Side-chain replacements in an antibody Fv against a BrnT family toxin

Our target was a bacterial BrnT family toxin: MKRQSDFEWDSEKDKSNQKKHGVSFALAQLAFLDEHRVILEDLEHSRDEKRYYCLGRIADGIMTVRFTYRQDKIKIIGAGYWRKGKQIYERENKIHG

Our starting binder was an antibody Fv, with a heavy chain (HC) and a light chain (LC): VH: QVQLVQSGAEVKKPGASVKVSCKASGYTFTSYGINWMRQAPGQGLEWMGWIDPRNGSTTYADKFQGRVTFTLDTSISTAYMELSRLRSDDTAVYYCARGRVLLRGQLITKWGQGTLVTVSS VL: DVVMTQSPLSLPVTLGQPASISCRSSQSLLHSDGLTYLHWYLQKPGQSPQLLIYLASYEGWGVPDRFSGSGSGTDFTLKISRVEAEDVGVYYCMQSLQYPLTFGQGTKLEIK

In silico complex, binder last:
Amino acid sequence: MKRQSDFEWDSEKDKSNQKKHGVSFALAQLAFLDEHRVILEDLEHSRDEKRYYCLGRIADGIMTVRFTYRQDKIKIIGAGYWRKGKQIYERENKIHG
Amino acid sequence: QVQLVQSGAEVKKPGASVKVSCKASGYTFTSYGINWMRQAPGQGLEWMGWIDPRNGSTTYADKFQGRVTFTLDTSISTAYMELSRLRSDDTAVYYCARGRVLLRGQLITKWGQGTLVTVSS
Amino acid sequence: DVVMTQSPLSLPVTLGQPASISCRSSQSLLHSDGLTYLHWYLQKPGQSPQLLIYLASYEGWGVPDRFSGSGSGTDFTLKISRVEAEDVGVYYCMQSLQYPLTFGQGTKLEIK
């Protein structure tokens, strides 16, 4: 059995996210490679299926990635660079500028 | 902190086998692939293959197919590489490294310290 | 297999000066997802490799700003804007678009 990717997403949501926020989900998966990433549950939108934010460094920015777990995979459902996400990331990692 | 700690150096005779261990800590072992590379003295890096700790599936580079075996002990977060029918040109530093499996390919971010295997008569 | 070819293989550099290393792949490393699956590693003397640049142009975590990567398709460049003593070692490009994963031959950077 060949290894499947750790990530999946809806291609139409990816296109919409690029249009709205200038960020592809292909790039967003890289936030999960940051060893200092911050994972938060999105309590407002976690009803039947738990939803999360991953705050991770990609190049010079901190990306906020909305996702859920599907089986053994991370399903990306939204992504962007948010000021609040950067602030939380820096606070949780005791970084200040 | 993520660490991959490999077993110590080995000296072997031609025709023998060697088994190198790679103990992972600081992360969920089953969340990342374990890749194996080698580097002959003064030479470049060569990928040998990888193993998926979630299901134990393996991919071997063609050059090593039939001589190398990757195994796991998930209860102690340890991967193993065994290379059989050793030849003098198998003398190298052997590295384990973890990789995140992306939608396409892997990104290898952390490497073990390496294990020197010397094959000489 | 994707063949990765580096040049130069030996790169003596004066401390404080820029350095540039080329890597060429036998096939395009650009995927339809818009990402380029080319990475750069530095192996300092006596150490294991460490990630410098991923996906052609993104700096690895904790990597100094003086390192930058560029290129597309089959031609790639790693640049160091001002070489420091700690930059000595062997630089490898590596592709991860296809198995087997393949490395360039390495470029040995030395302070002259």

Let me walk you around the site, numbering each chain sequentially and marking binder residues HC or LC. In the starting model, the heavy chain met the target's N-terminal stretch, from Arg3 to Trp9, and reached across to Gln29, Leu33 and Glu35. The light chain covered the target's helical residues Ala26, Leu27 and Leu30, along with neighbours such as Ile58. None of these binders was made or assayed, so every structure and outcome you will meet is computed.

1. We began with HC R100L+V101Y, in CDR-H3. HC Arg100 formed a salt bridge with target Asp6 and lay against Phe7 and Leu33, while HC Val101 touched Arg3 and hydrogen-bonded to Asp6 through its backbone. The variant was dropped, with far worse predicted binding than the start. It could not be placed reliably on the target. Losing the charge pair may have hurt, though so may the bulky tyrosine.

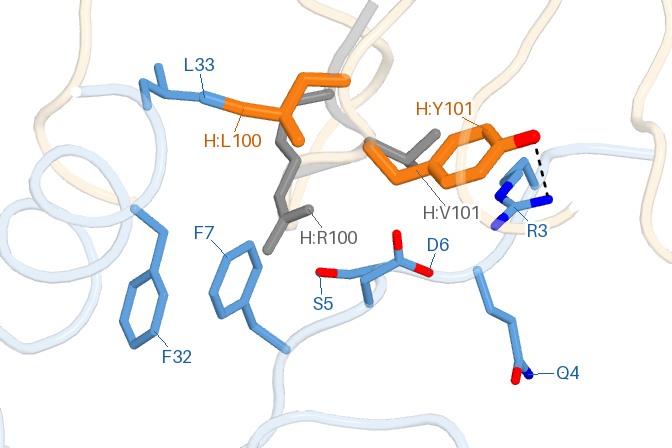
HC R100L+V101Y near target Arg3, Asp6, Phe7 and Leu33, with old side chains gray, new ones orange and target residues blue. In every panel, a dashed line is a polar contact in that particular model; the discussion ignores those that don't recur across predictions.

2. HC R100L+V101N replaced the same two partners of target Asp6, this time with a small polar residue at 101. Afterwards, the binder showed a loss in predicted affinity relative to the running best, still the start. Its position was again uncertain. Asparagine seemed less costly than tyrosine, but neither variant isolated the effect of removing the arginine.

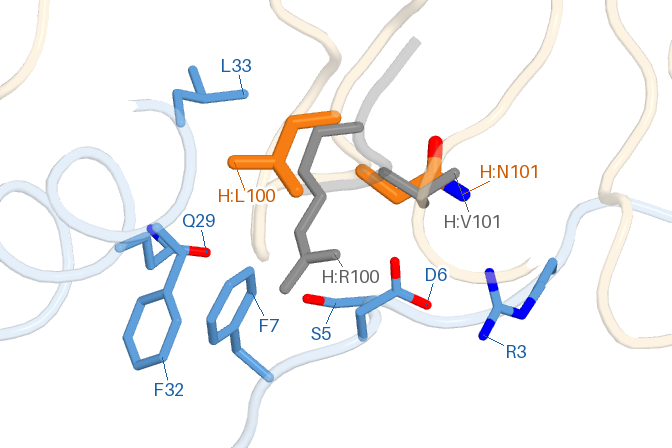
HC R100L+V101N near target Arg3, Asp6, Phe7 and Leu33.

3. LC Y58V shortened a CDR-L2 tyrosine that rested on target Leu27, Ile58 and Ala59. The variant's modelled grip was looser than before. No dependable binding arrangement emerged. Valine is hydrophobic too, but it probably could not span the patch that the ring had covered.

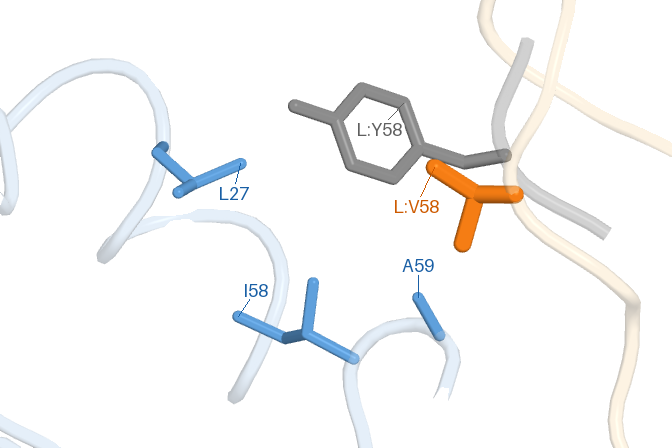
LC Y58V with target Leu27, Ile58 and Ala59.

4. HC Y32V+S57R changed two residues at the rim: HC Tyr32 grazed target Arg37, and HC Ser57 grazed Met1 and Arg3. This variant was set aside, predicted to bind worse. The model gave no trustworthy contacts. An arginine near the target's basic N-terminus might have been repelled, or the lost ring might have mattered.

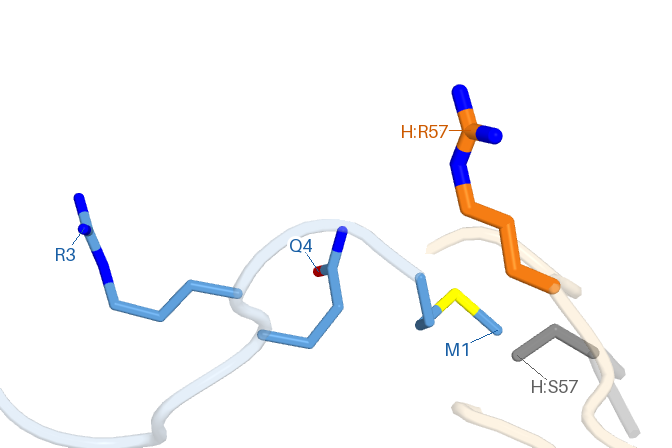
HC S57R with target Met1, Arg3 and Gln4.

5. Next came HC S31Q+L107F. HC Ser31 brushed target Asp6, and HC Leu107 sat against Leu33. With both replacements, the binder gained predicted affinity and became the running best. HC Gln31 still only brushed Asp6, and HC Phe107 still sat against Leu33. The ring may have fitted that leucine more snugly, but these similar contacts did not tell us which replacement helped.

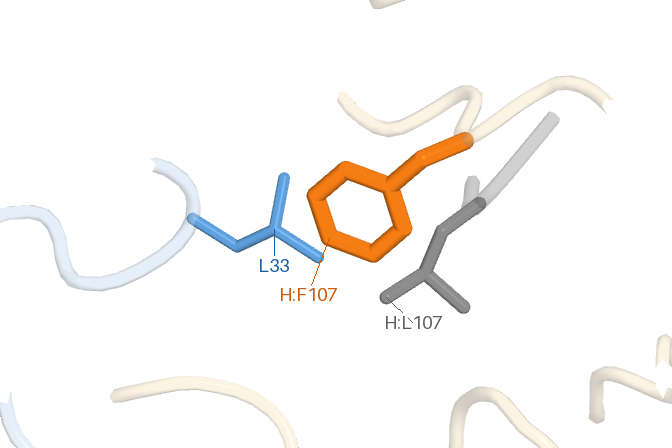
HC L107F beside target Leu33.

6. HC D52N removed a charge from CDR-H2. HC Asp52 had paired with target Arg3 at the start, but in the running best it merely skimmed Gln4. The computed grip was tighter than before, and the replacement was carried forward. HC Asn52 hydrogen-bonded to both the backbone and the side chain of Gln4. HC Trp50 and HC Ser57 also engaged that glutamine, and HC Leu103 reached target Lys2. An amide can donate hydrogen bonds where a carboxylate cannot, which likely helped organize this corner.

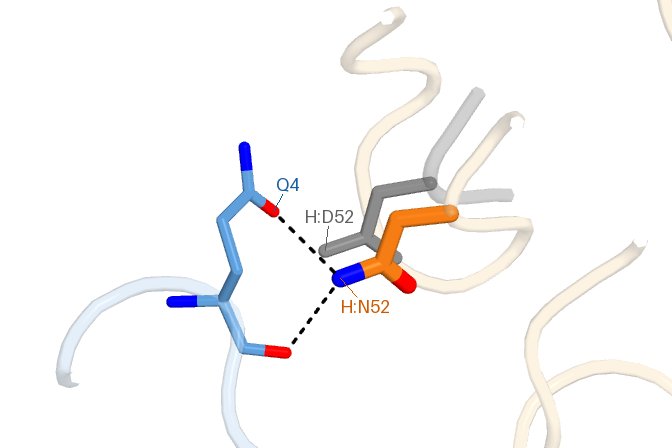
HC D52N beside target Gln4.

7. HC G105S added a side chain to a CDR-H3 glycine that scarcely met target Met1. The variant was discarded, as its expected binding was far worse. It had no reliable placement. Glycine allows tight turns and close approaches, so perhaps even serine distorted or crowded the loop.

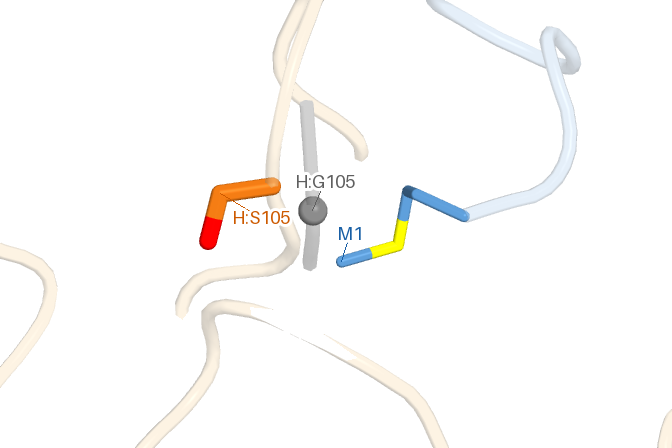
HC G105S beside target Met1.

8. HC S57D + LC E59R altered a charge on each chain. HC Ser57 hydrogen-bonded to target Gln4, while LC Glu59 lightly touched Arg57. After the pair, predicted affinity fell below that of the running best. LC Arg59 formed a salt bridge with target Asp60, but HC Asp57 had no lasting partner, and HC Leu103 left Lys2. The new charge pair apparently did not repay the disturbance around Gln4.

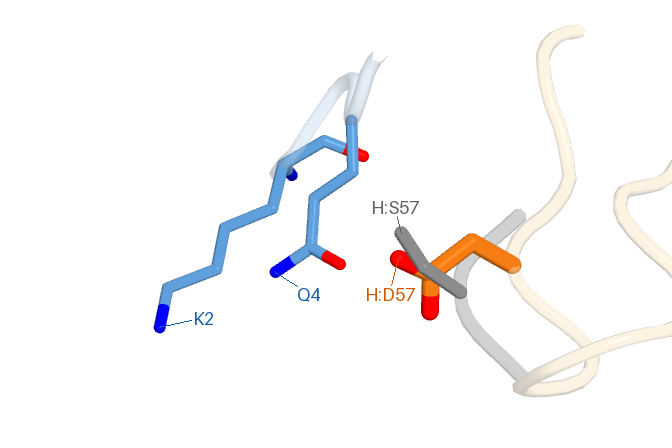
HC S57D with target Lys2 and Gln4.

9. HC Y32H exchanged one ring for another in CDR-H1, where the tyrosine by now hydrogen-bonded to target Arg37. The variant's predicted hold was far looser than before. Histidine made no consistent contact, and HC Leu103 came away from target Lys2. The tyrosine's reach and hydroxyl probably mattered, which would also fit the earlier pair that put valine here.

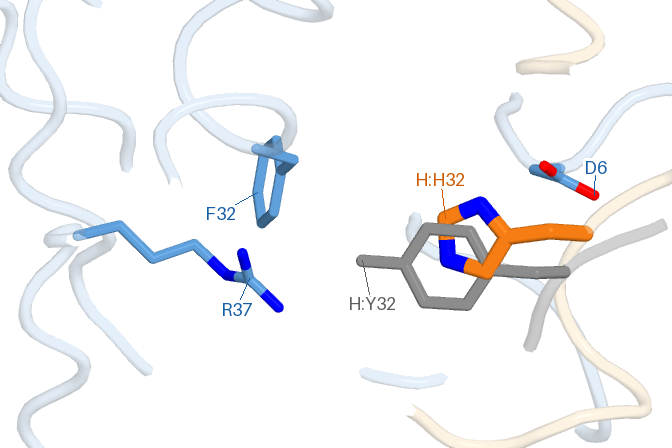
HC Y32H with target Asp6, Phe32 and Arg37.

10. HC R98N replaced the CDR-H3 arginine that formed a salt bridge with target Glu35. This one was dropped, with weaker modelled binding. Asparagine found no steady partner, LC Trp61 lost a hydrogen bond to target Asp34, and HC Leu103 lost Lys2. A short, neutral side chain presumably could neither reach the glutamate nor complement its charge.

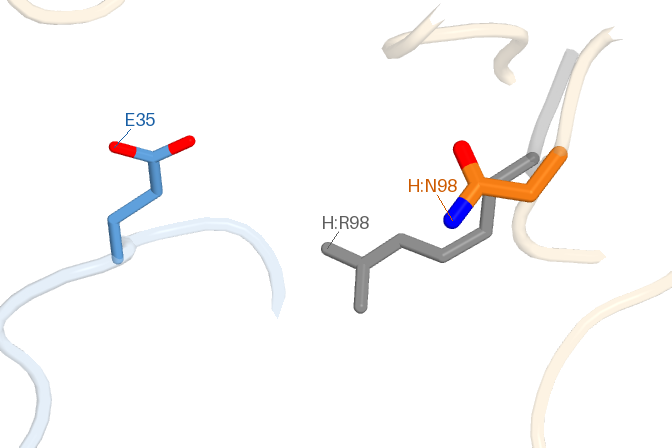
HC R98N beside target Glu35.

11. LC L35Y enlarged a CDR-L1 leucine that nestled against target Ala26. The binder then showed a large loss in computed affinity relative to the running best. Its orientation on the target was unresolved. Alanine lets a partner come very close to a helix, and there may have been no room for a tyrosine.

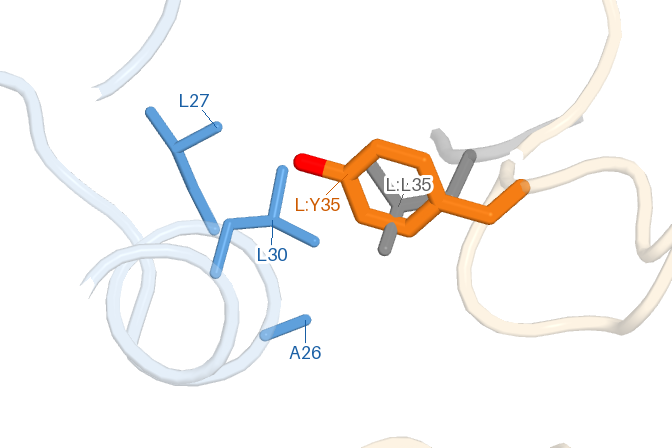
LC L35Y with target Ala26, Leu27 and Leu30.

12. LC W61K put lysine in place of a CDR-L2 tryptophan, which hydrogen-bonded to target Asp34 and lay against Asp34, His36, Arg57 and Tyr89. The predicted grip was far looser than before. No convincing complex emerged. A thin, flexible lysine was probably a poor substitute for the broad indole, and it may have brought positive charge too near Arg57.

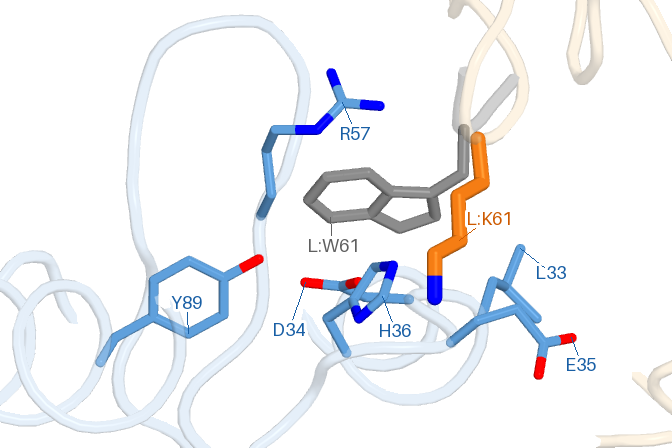
LC W61K, overlaid on the earlier design's pose, with target Asp34, His36, Arg57 and Tyr89.

13. HC G105L + LC D33E changed the glycine that brushed target Met1 and an aspartate resting on Ala26. The variant was not kept, being predicted to bind far worse. Its contacts could not be assigned with confidence. Given the serine result, losing the glycine was a plausible cause, although the longer glutamate could also have crowded the helix.

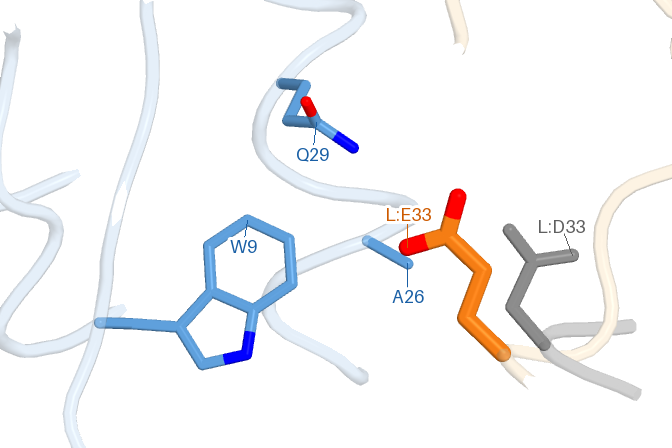
LC D33E with target Trp9, Ala26 and Gln29.

14. HC L103T replaced a CDR-H3 leucine that touched target Lys2 and Trp9 and made backbone hydrogen bonds to Ser5 and Gln29. Afterwards, predicted affinity was about level with the running best, which stayed in place. HC Thr103 kept those backbone bonds, gave up Lys2, lay against Phe7, Trp9 and Gln29, and added a hydrogen bond to Gln29. The new contacts may have been offset by the cost of burying a hydroxyl.

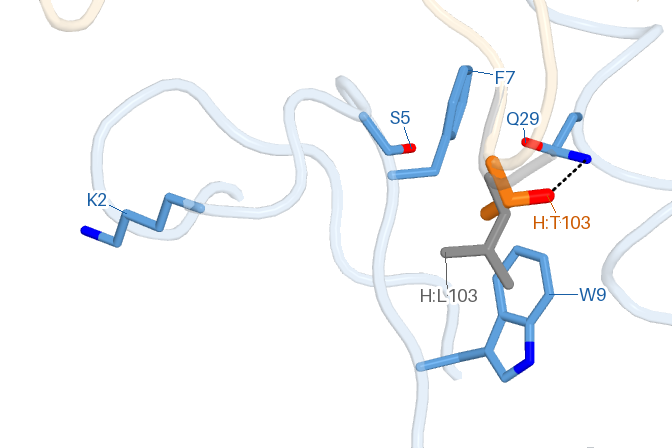
HC L103T with target Lys2, Ser5, Phe7, Trp9 and Gln29.

15. HC L103V+F107V shrank both that leucine, on target Lys2 and Trp9, and the phenylalanine on Leu33. This variant was a keeper, predicted to bind far better, and it became the running best. HC Val103 fitted against Phe7 and Trp9 and kept its backbone bond to Gln29, while HC Val107 still met Leu33. LC Trp61 traded its Asp34 contacts for a hydrogen bond to His36, and CDR-H3 lost its backbone bonds to Ser5. Compact hydrophobic side chains may have seated the loop better, though neither valine was tried alone.

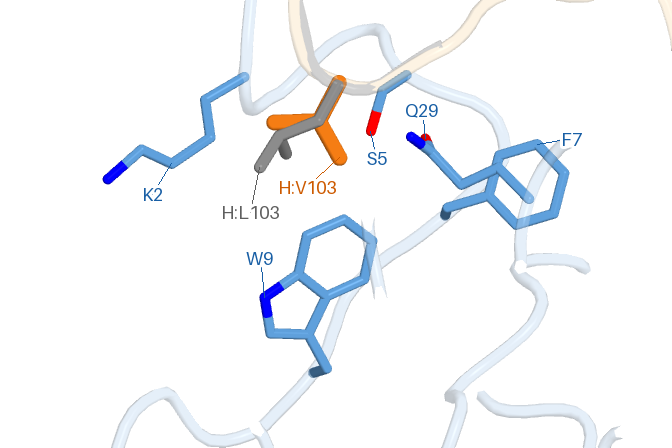
HC L103V with target Lys2, Ser5, Phe7, Trp9 and Gln29.

16. HC V101N+V107Y replaced two valines. HC Val101 lay along target Ser5 and Asp6, with backbone hydrogen bonds to Asp6, and HC Val107 touched Leu33. The modelled grip was far looser than before. The variant had no dependable placement. Asparagine may have unsettled the backbone pairing, or tyrosine's hydroxyl may have been unwelcome beside Leu33.

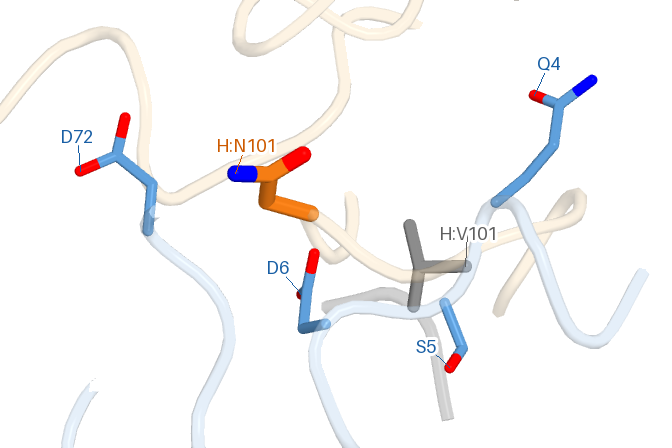
HC V101N, overlaid on the earlier design's pose, with target Gln4, Ser5, Asp6 and Asp72.

The best design overall was therefore variant 15, predicted to bind far better than the start. It carried HC S31Q+D52N+L103V+L107V and an unchanged light chain: VH: QVQLVQSGAEVKKPGASVKVSCKASGYTFTQYGINWMRQAPGQGLEWMGWINPRNGSTTYADKFQGRVTFTLDTSISTAYMELSRLRSDDTAVYYCARGRVLVRGQVITKWGQGTLVTVSS VL: DVVMTQSPLSLPVTLGQPASISCRSSQSLLHSDGLTYLHWYLQKPGQSPQLLIYLASYEGWGVPDRFSGSGSGTDFTLKISRVEAEDVGVYYCMQSLQYPLTFGQGTKLEIK

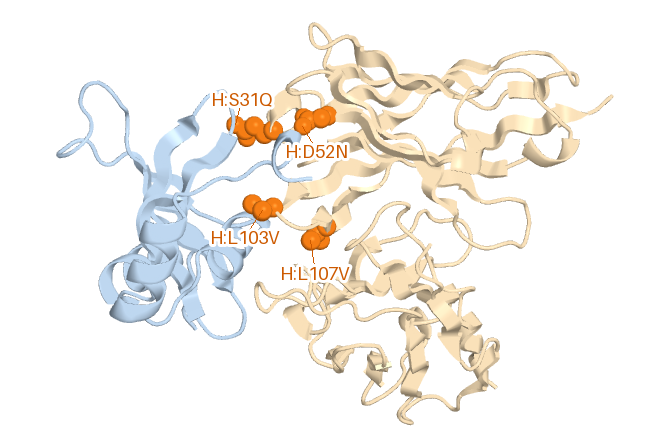
The final complex, with the target pale blue, the binder pale orange and the side chains that differ from the start as orange spheres.

So what did this target want from a binder? At the centre, the predictions favored a CDR-H3 with compact hydrophobic side chains: valines at HC 103 and 107, taken together, against target Phe7, Trp9 and Leu33. They also favored keeping HC Gly105, probably for loop shape, and HC Val101, whose backbone paired with target Asp6.

Around that core, they favored specific polar partners: a neutral amide at HC 52 and serine at HC 57 for target Gln4, HC Tyr32 for Arg37, HC Arg98 for Glu35, and HC Arg100 for Asp6. The case for HC 57, 100 and 101 rested only on paired replacements. On the light chain, they favored LC Leu35 against target Ala26, and broad aromatics at LC 58, over Leu30 and Ile58, and at LC 61, beside His36.

The things to avoid, by these predictions, were a side chain at HC 105, a bulky ring at LC 35, smaller substitutes for HC Tyr32, LC Tyr58 or LC Trp61, and the loss of either CDR-H3 salt bridge.